User: I have a nanobody designed against a bacterial EthD domain-containing protein. How does it sit?

Target: MIKRVSFLRRKEGMDREAFLAHWTGPHAAIVRQLPGLRGLRFGRVQSWTPEEAAWDGVGEVWFDSIEAAHEAFATEPYLAMLIADRKLFIGEAQSCFVEEQTVVPPPDGR

Starting binder: QVQLVESGGGLVQAEGSLRLSCLVSGDVDDDYVLGWYRQAPGKQREFVARINNYDYPKYADSVRGRFTISKDNSKKTLYLQMGSLQPEDTAVYYCRLASGGGYWGQGTQVTVSS

Co-folded model of the target and the binder:
């Protein structure tokens, strides 16, 4: 299982609640259609240190493998749809792929 | 506002080598896929190779092991190193960028003589 982690900052001048609404609504609807998607989670950033480097959100998407992930993001029209939509609300983004190892399972159901 | 300009095509003998270049100009999104496609006369355009912003490549089975895709971010240039060329590789080779829309270059002719 491989996870793509994305750090997102809203467009300059954009209301934060408008950013979060678009991200979890219209944008999520596109992400849900990615081929090979196994999981999707949005984290609303509550605090950041140092403050000047703050991001607005952290997105997480899961795939079976690094190959599956790169195929999903290389598949048109999904890549074109995602890029076009992010231009509506994202000012900056940084992403990486991680292989997770669970040491302590997360809380039940949450 | 993105432009793609291919170069490096030409005439080469079978078993020869060529390197294609594609200069990418304009604003490109942080997430992208750059690739090479080719079209032989009377045939549909076909995938050759692609590489994404993580430098993760993929190749068509027909070119795997003979062609190498790479990029130089500082020069904004995509490359295709073609080795062990065969007459069946004769085609117009196109550069493509997938970044919020599909962009194509004008193509460069590769002709492999026997």
């Amino acid at each position: 299982m491989i996870k793509r982690v994305s750090f997102l900052r809203r467009k300059e001048g954009m209301d934060r609640e408008a950013f979060l609404a678009h991200w979890t609504g219209p944008h999520a609807a596109i992400v849900r259609q990615l081929p090979g998607l196994r999981g999707l989670r949005f984290g609303r950033v509550q605090s950041w240190t140092p403050e000047e480097a703050a991001w607005d959100g952290v997105g997480e998407v899961w795939f079976d493998s690094i190959e599956a992930a790169h195929e999903a993001f290389a598949t048109e029209p999904y890549l074109a749809m995602l890029i076009a939509d992010r231009k509506l609300f994202i000012g900056e983004a940084q992403s990486c792929f991680v292989e997770e190892q669970t040491v302590v399972p997360p809380p039940d159901g949450r | 506002q993105v432009q793609l300009v291919e170069s490096g095509g030409g005439l080469v003998q079978a078993e020869g080598s060529l390197r294609l270049s594609c200069l990418v100009s304009g604003d490109v999104d942080d997430d992208y896929v750059l690739g090479w496609y080719r079209q032989a006369p009377g045939k549909q355009r076909e995938f050759v190779a692609r590489i994404n912003n993580y430098d993760y490549p993929k190749y068509a089975d027909s070119v795997r092991g003979r062609f190498t895709i790479s990029k130089d971010n500082s020069k904004k240039t995509l490359y295709l190193q073609m080795g062990s060329l065969q007459p069946e590789d004769t085609a117009v080779y196109y550069c493509r960028l997938a970044s919020g829309g599909g962009y194509w270059g004008q193509g460069t002719q590769v002709t492999v003589s026997s």

Model: Every structure and outcome here is computed, not measured. Numbering is sequential along each chain, not by an antibody scheme.

The binder lies mostly across helices. In CDR1, D29 and D31 form salt bridges with target R86, D31 also pairs with target R4, and V33 rests on target A74 and L79. In CDR2, R50 and K58 pair with target E71, while N52, Y54 and Y56 gather around target H70. In CDR3, R96 and A98 meet the target's loop residue E76.

User: How would binding shift if the binder took on Y56->R/G100->L?

Model: It would likely weaken sharply. Y56 lies against target E67 and H70 and hydrogen-bonds to E67, while G100 only grazes target A80 and I83. The mutant has no reliable pose. Arginine might seem to suit a nearby glutamate, but it gives up the flat ring; either mutation could be responsible.

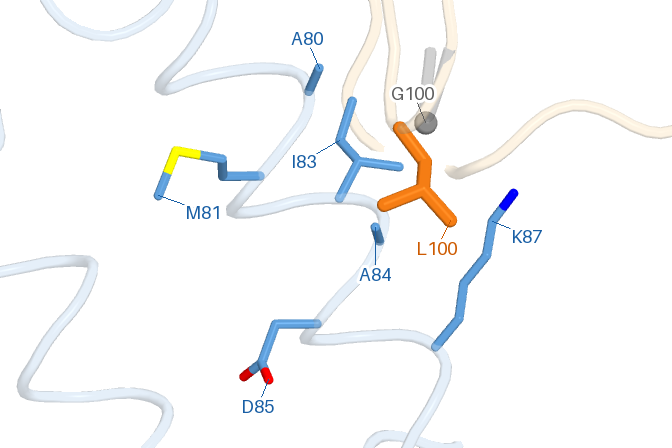
G100->L overlaid on the earlier pose near target A80, I83 and A84, with the old side chain gray, the new orange and target residues blue. Here and below, any dashes link polar atoms that lie close in one sampled model; the text goes by what most predictions agree on, which may be fewer bonds.

User: Give me a call on Y54->W/S99->G: keep, cut, or indifferent?

Model: Keep; predicted binding improves, making this the running best. Y54 touches target H70 and F97, and the larger tryptophan extends that packing to strand residues S95 and C96. S99 only brushes target I83, whereas G99 hydrogen-bonds through its backbone to target E76, although binder R96 loses its salt bridge there. Either mutation may supply the gain.

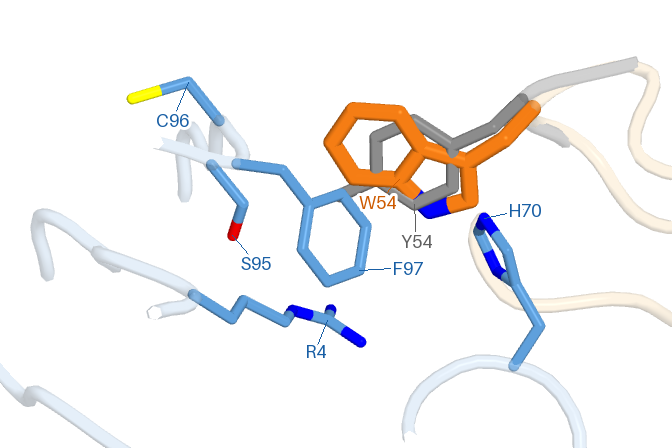
Y54->W beside target H70, S95, C96 and F97.

User: If we make Y56->P, do we lose affinity?

Model: Yes, predicted affinity falls steeply. The tyrosine's packing against target E67 and H70 gives way to no dependable pose. Proline removes the aromatic ring and constrains the backbone, and either effect could unsettle CDR2.

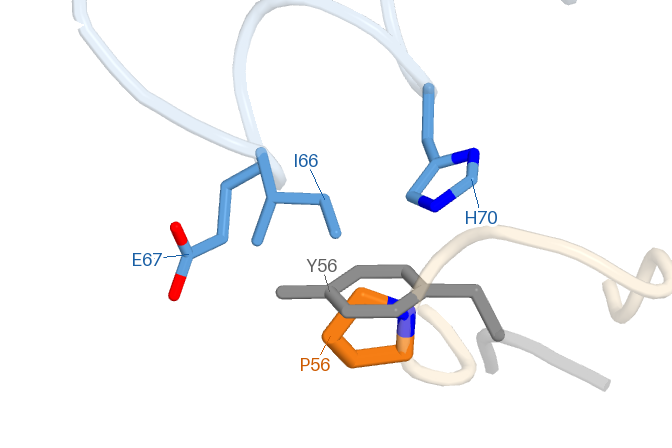
Y56->P overlaid on the earlier pose beside target I66, E67 and H70.

User: What would D31->T/A98->V do to binding?

Model: It would probably weaken greatly. T31 still touches target R86, but lacks the charge for aspartate's salt bridges to R4 and R86. V98 settles against target L79, which alanine only skims. Binder V33 also leaves target A74, and G99 loses its bond to target E76. The added packing apparently cannot offset these losses.

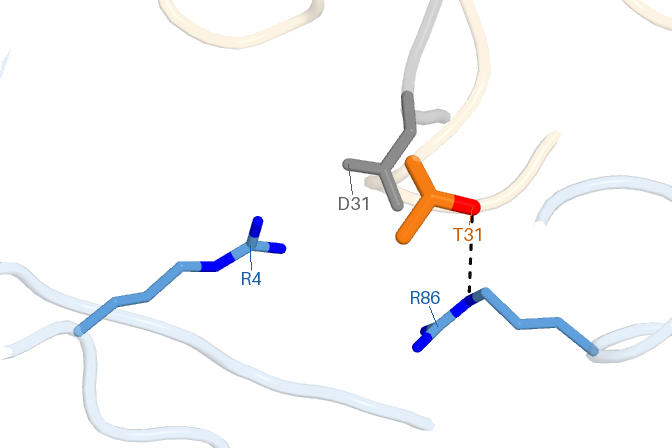
D31->T beside target R4 and R86.

User: Keep or cut D31->Y/W54->N?

Model: Cut; predicted binding worsens. Y31 trades the salt bridges to target R4 and R86 for a hydrogen bond to the F73 backbone and packing on F73, L79, I83 and R86. N54 abandons tryptophan's contact with the target strand and scarcely reaches H70. Lost charge, lost ring surface or both could explain it.

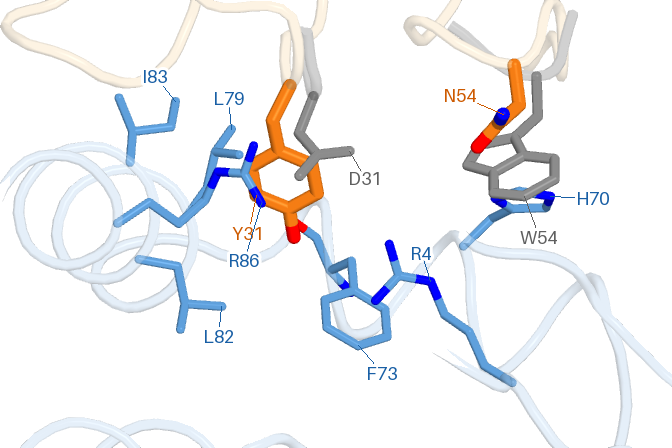
D31->Y/W54->N among target R4, H70, F73, L79, I83 and R86.

User: Does W54->L cost us affinity?

Model: Yes, the predicted drop is large. Tryptophan spans target H70, S95, C96 and F97, while the leucine mutant cannot be placed with confidence. Hydrophobicity alone seems insufficient here, and a broad, flat ring probably matters.

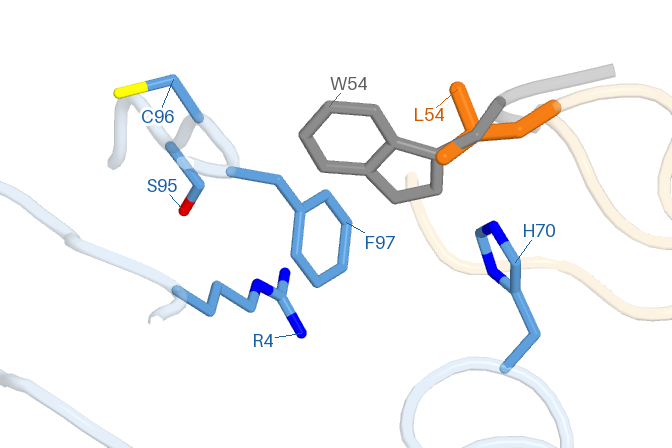
W54->L beside target H70, S95, C96 and F97.

User: How would binding respond to D29->N/Y56->D?

Model: It would likely weaken a great deal. In the running best, D29 leans on target I83 and Y56 on target E67 and H70; the mutant has no trustworthy pose. Replacing the ring with an acid beside E67 could cause repulsion, though the lost charge at 29 may contribute.

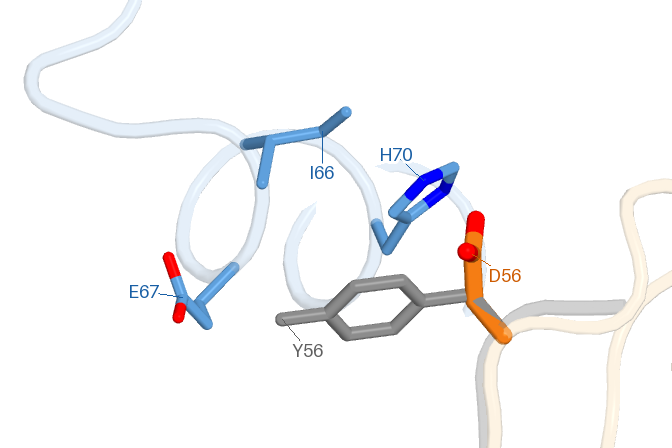
Y56->D overlaid on the earlier pose beside target I66, E67 and H70.

User: What is your call on R50->H/Y56->S?

Model: Cut; predicted binding is far worse, and no clear pose emerges. R50 pairs with target E71 and touches A74, a role that shorter, mostly neutral histidine is poorly suited to. Serine cannot cover target E67 and H70 as tyrosine does. The two effects are not separable.

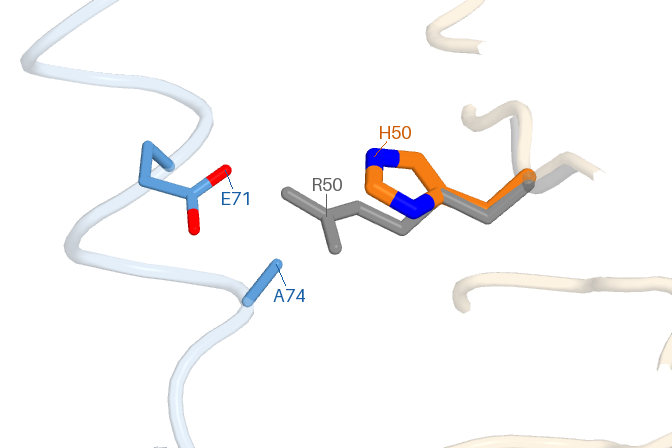
R50->H overlaid on the earlier pose beside target E71 and A74.

User: If we make A98->R/G100->L, do we lose affinity?

Model: No, we are predicted to gain it, and this becomes the running best. Both original residues make only glancing contact. R98 forms a salt bridge with target E76, hydrogen-bonds to the A74 backbone and lies along L79, while L100 covers the nonpolar target residues I83 and A84. Binder D31 gains contact with target I83 but loses its R4 pairing, and G99 releases target E76.

The mutations share the credit. Leucine's fit here also suggests that Y56->R was the trouble in the first mutant.

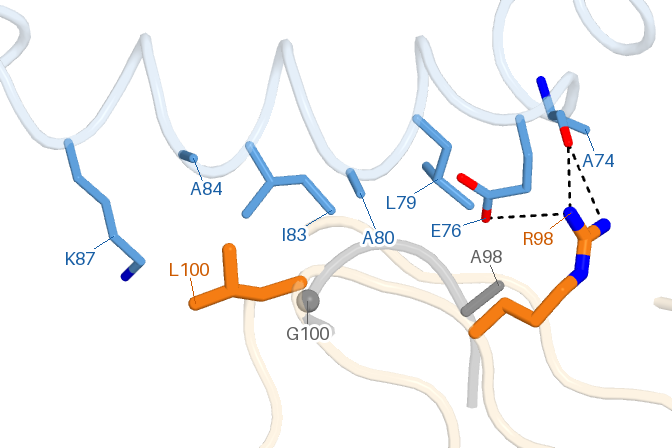
A98->R/G100->L beside target A74, E76, L79, I83 and A84.

User: Which way would V33->T/R50->G move binding?

Model: Probably far down, as the model finds no convincing pose. Threonine puts a hydroxyl where valine meets the nonpolar target residues A74 and L79, and glycine removes the arginine that pairs with target E71. Either could be damaging.

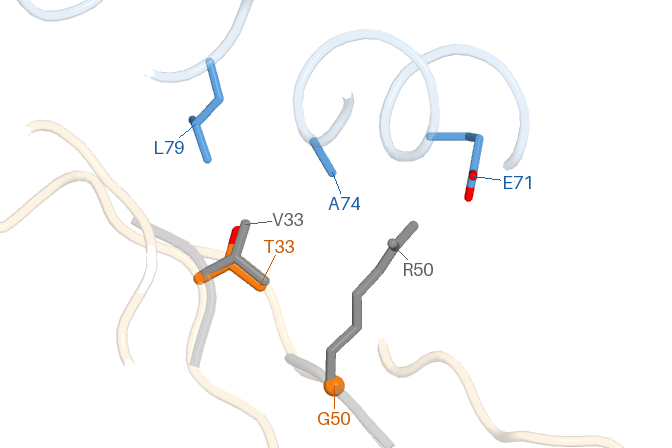
V33->T/R50->G overlaid on the earlier pose beside target E71, A74 and L79.

User: Keep, cut, or indifferent on R50->Y/R98->Q?

Model: Cut; predicted binding declines. Y50 rests on target A74 but gives up the E71 salt bridge. Q98 only brushes target A74, E76 and L79, all of which arginine engages. Binder G99 regains its bond to target E76, but D31 and L100 slip off target I83, and Y56 off target I66. Removing positive charges that face glutamates is a plausible cause.

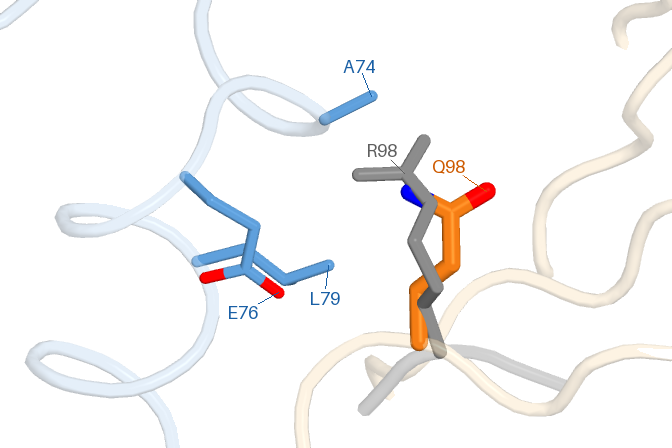
R98->Q beside target A74, E76 and L79.

User: Would R50->Q/L100->F lower affinity?

Model: Yes, heavily, by prediction. Q50 loses the pairing with target E71 and finds no lasting partner, while F100 covers target I83 and A84 as leucine does. Binder D31 regains target R4 but leaves I83, and V33 leaves target A74. Position 50 is the likelier culprit, though phenylalanine is not tested alone.

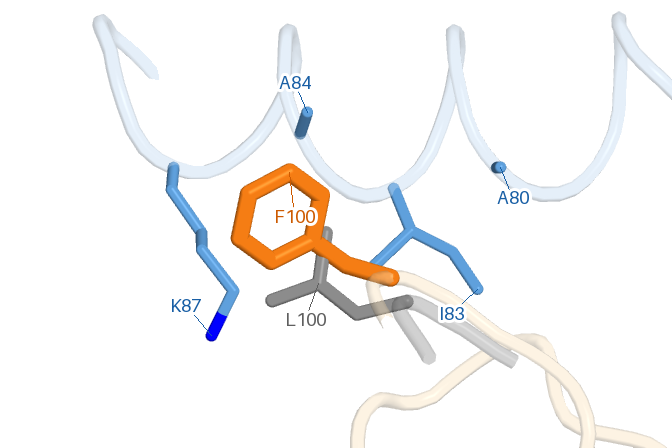
L100->F beside target A80, I83, A84 and K87.

User: How would binding shift with N52->P/R98->T?

Model: It would likely weaken severely, with no reliable pose remaining. Proline cannot reproduce the hydrogen bond from N52 to target H70 and may distort CDR2. Threonine lacks the length and charge that let R98 engage target A74, E76 and L79. Both may contribute.

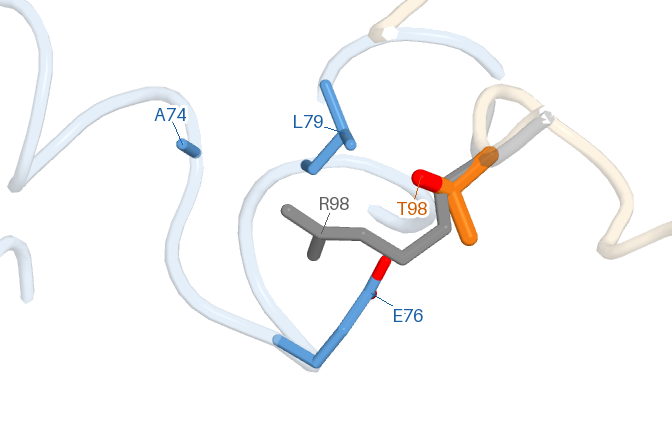
R98->T overlaid on the earlier pose beside target A74, E76 and L79.

User: Give me a call on D31->E.

Model: Keep; predicted binding improves, giving a new running best. D31 pairs with target R86 and touches I83. E31 pairs with target R4 instead, while packing against I83 and R86, and binder L100 gains contact with target K87. The charge is unchanged, so the extra methylene probably helps by letting the acid reach R4 while its stem lies along the helix.

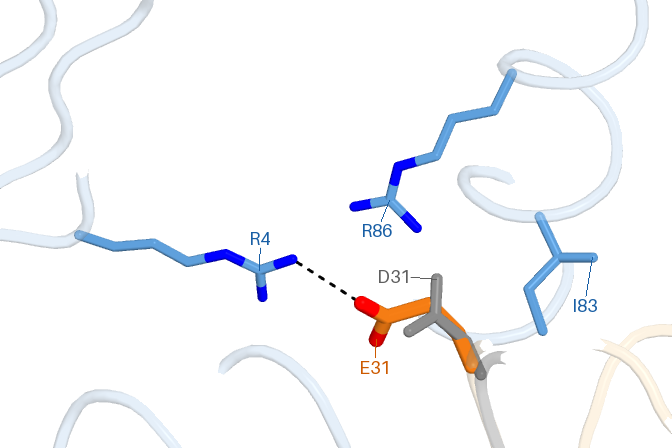
D31->E beside target R4, I83 and R86.

User: If we make E31->P/G99->N, does affinity suffer?

Model: Yes, predicted affinity drops sharply, and the pose becomes uncertain. Proline removes the acid that meets target R4, I83 and R86, and stiffens CDR1. Asparagine adds bulk where glycine skims target L79, A80 and I83. Neither can be singled out.

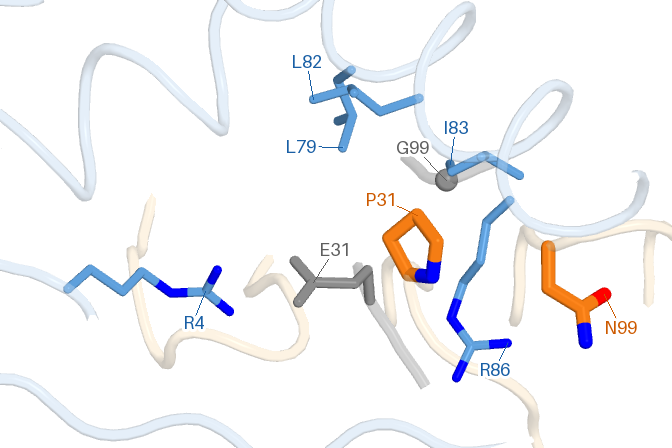
E31->P/G99->N among target R4, L79, I83 and R86.

User: What would happen to binding with G99->R?

Model: It would probably weaken greatly. Glycine sits lightly by target L79, A80 and I83, whereas arginine brings a positive charge close to target K87. Binder E31 and L100 lose target I83, and Y56 loses target I66. Repulsion and added bulk may together shift the binder.

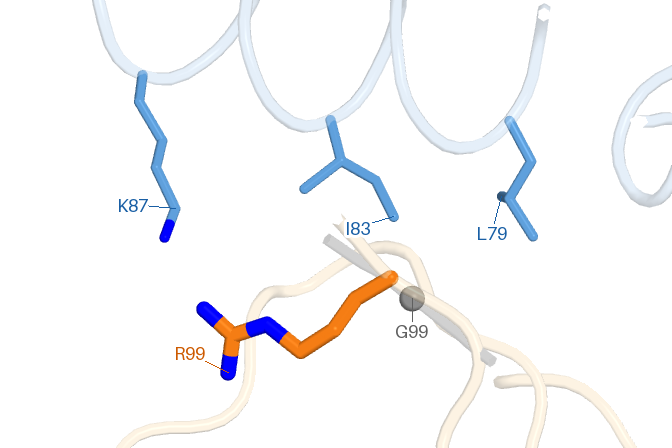
G99->R near target L79, I83 and K87.

User: Which design comes out best overall?

Model: The one carrying D31->E/Y54->W/A98->R/S99->G/G100->L. It is predicted to bind far better than the start, with a confidently modelled interface.

Final binder: QVQLVESGGGLVQAEGSLRLSCLVSGDVDDEYVLGWYRQAPGKQREFVARINNWDYPKYADSVRGRFTISKDNSKKTLYLQMGSLQPEDTAVYYCRLRGLGGYWGQGTQVTVSS

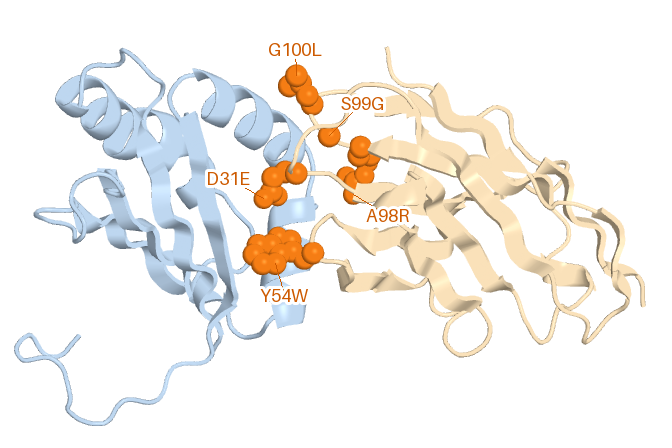
The final complex, with the target pale blue, the binder pale orange and side chains that differ from the start as orange spheres.

User: So what does this target want from a binder?

Model: The predictions favor aromatic rings around target H70: tryptophan at binder position 54, reaching the S95 to F97 strand, and tyrosine at 56, against I66 and E67. Binder N52 adds a hydrogen bond to H70.

They also favor matched charges. Binder R50 and K58 face target E71, and R98 faces target E76. On the basic side, binder E31 pairs with target R4, and D29 with target K87. Nonpolar side chains complete the interface, with binder V33 on target A74 and L79, and L100 on target I83 and A84, next to a glycine at 99.

They disfavor losing either ring, neutralizing 31, 50 or 98, putting proline into the contacting parts of CDR1 or CDR2, and placing positive charge at 99. Only D31->E, W54->L, Y56->P and G99->R are assessed alone, so the other preferences rest on paired mutations or modelled contacts, and K58 is never varied.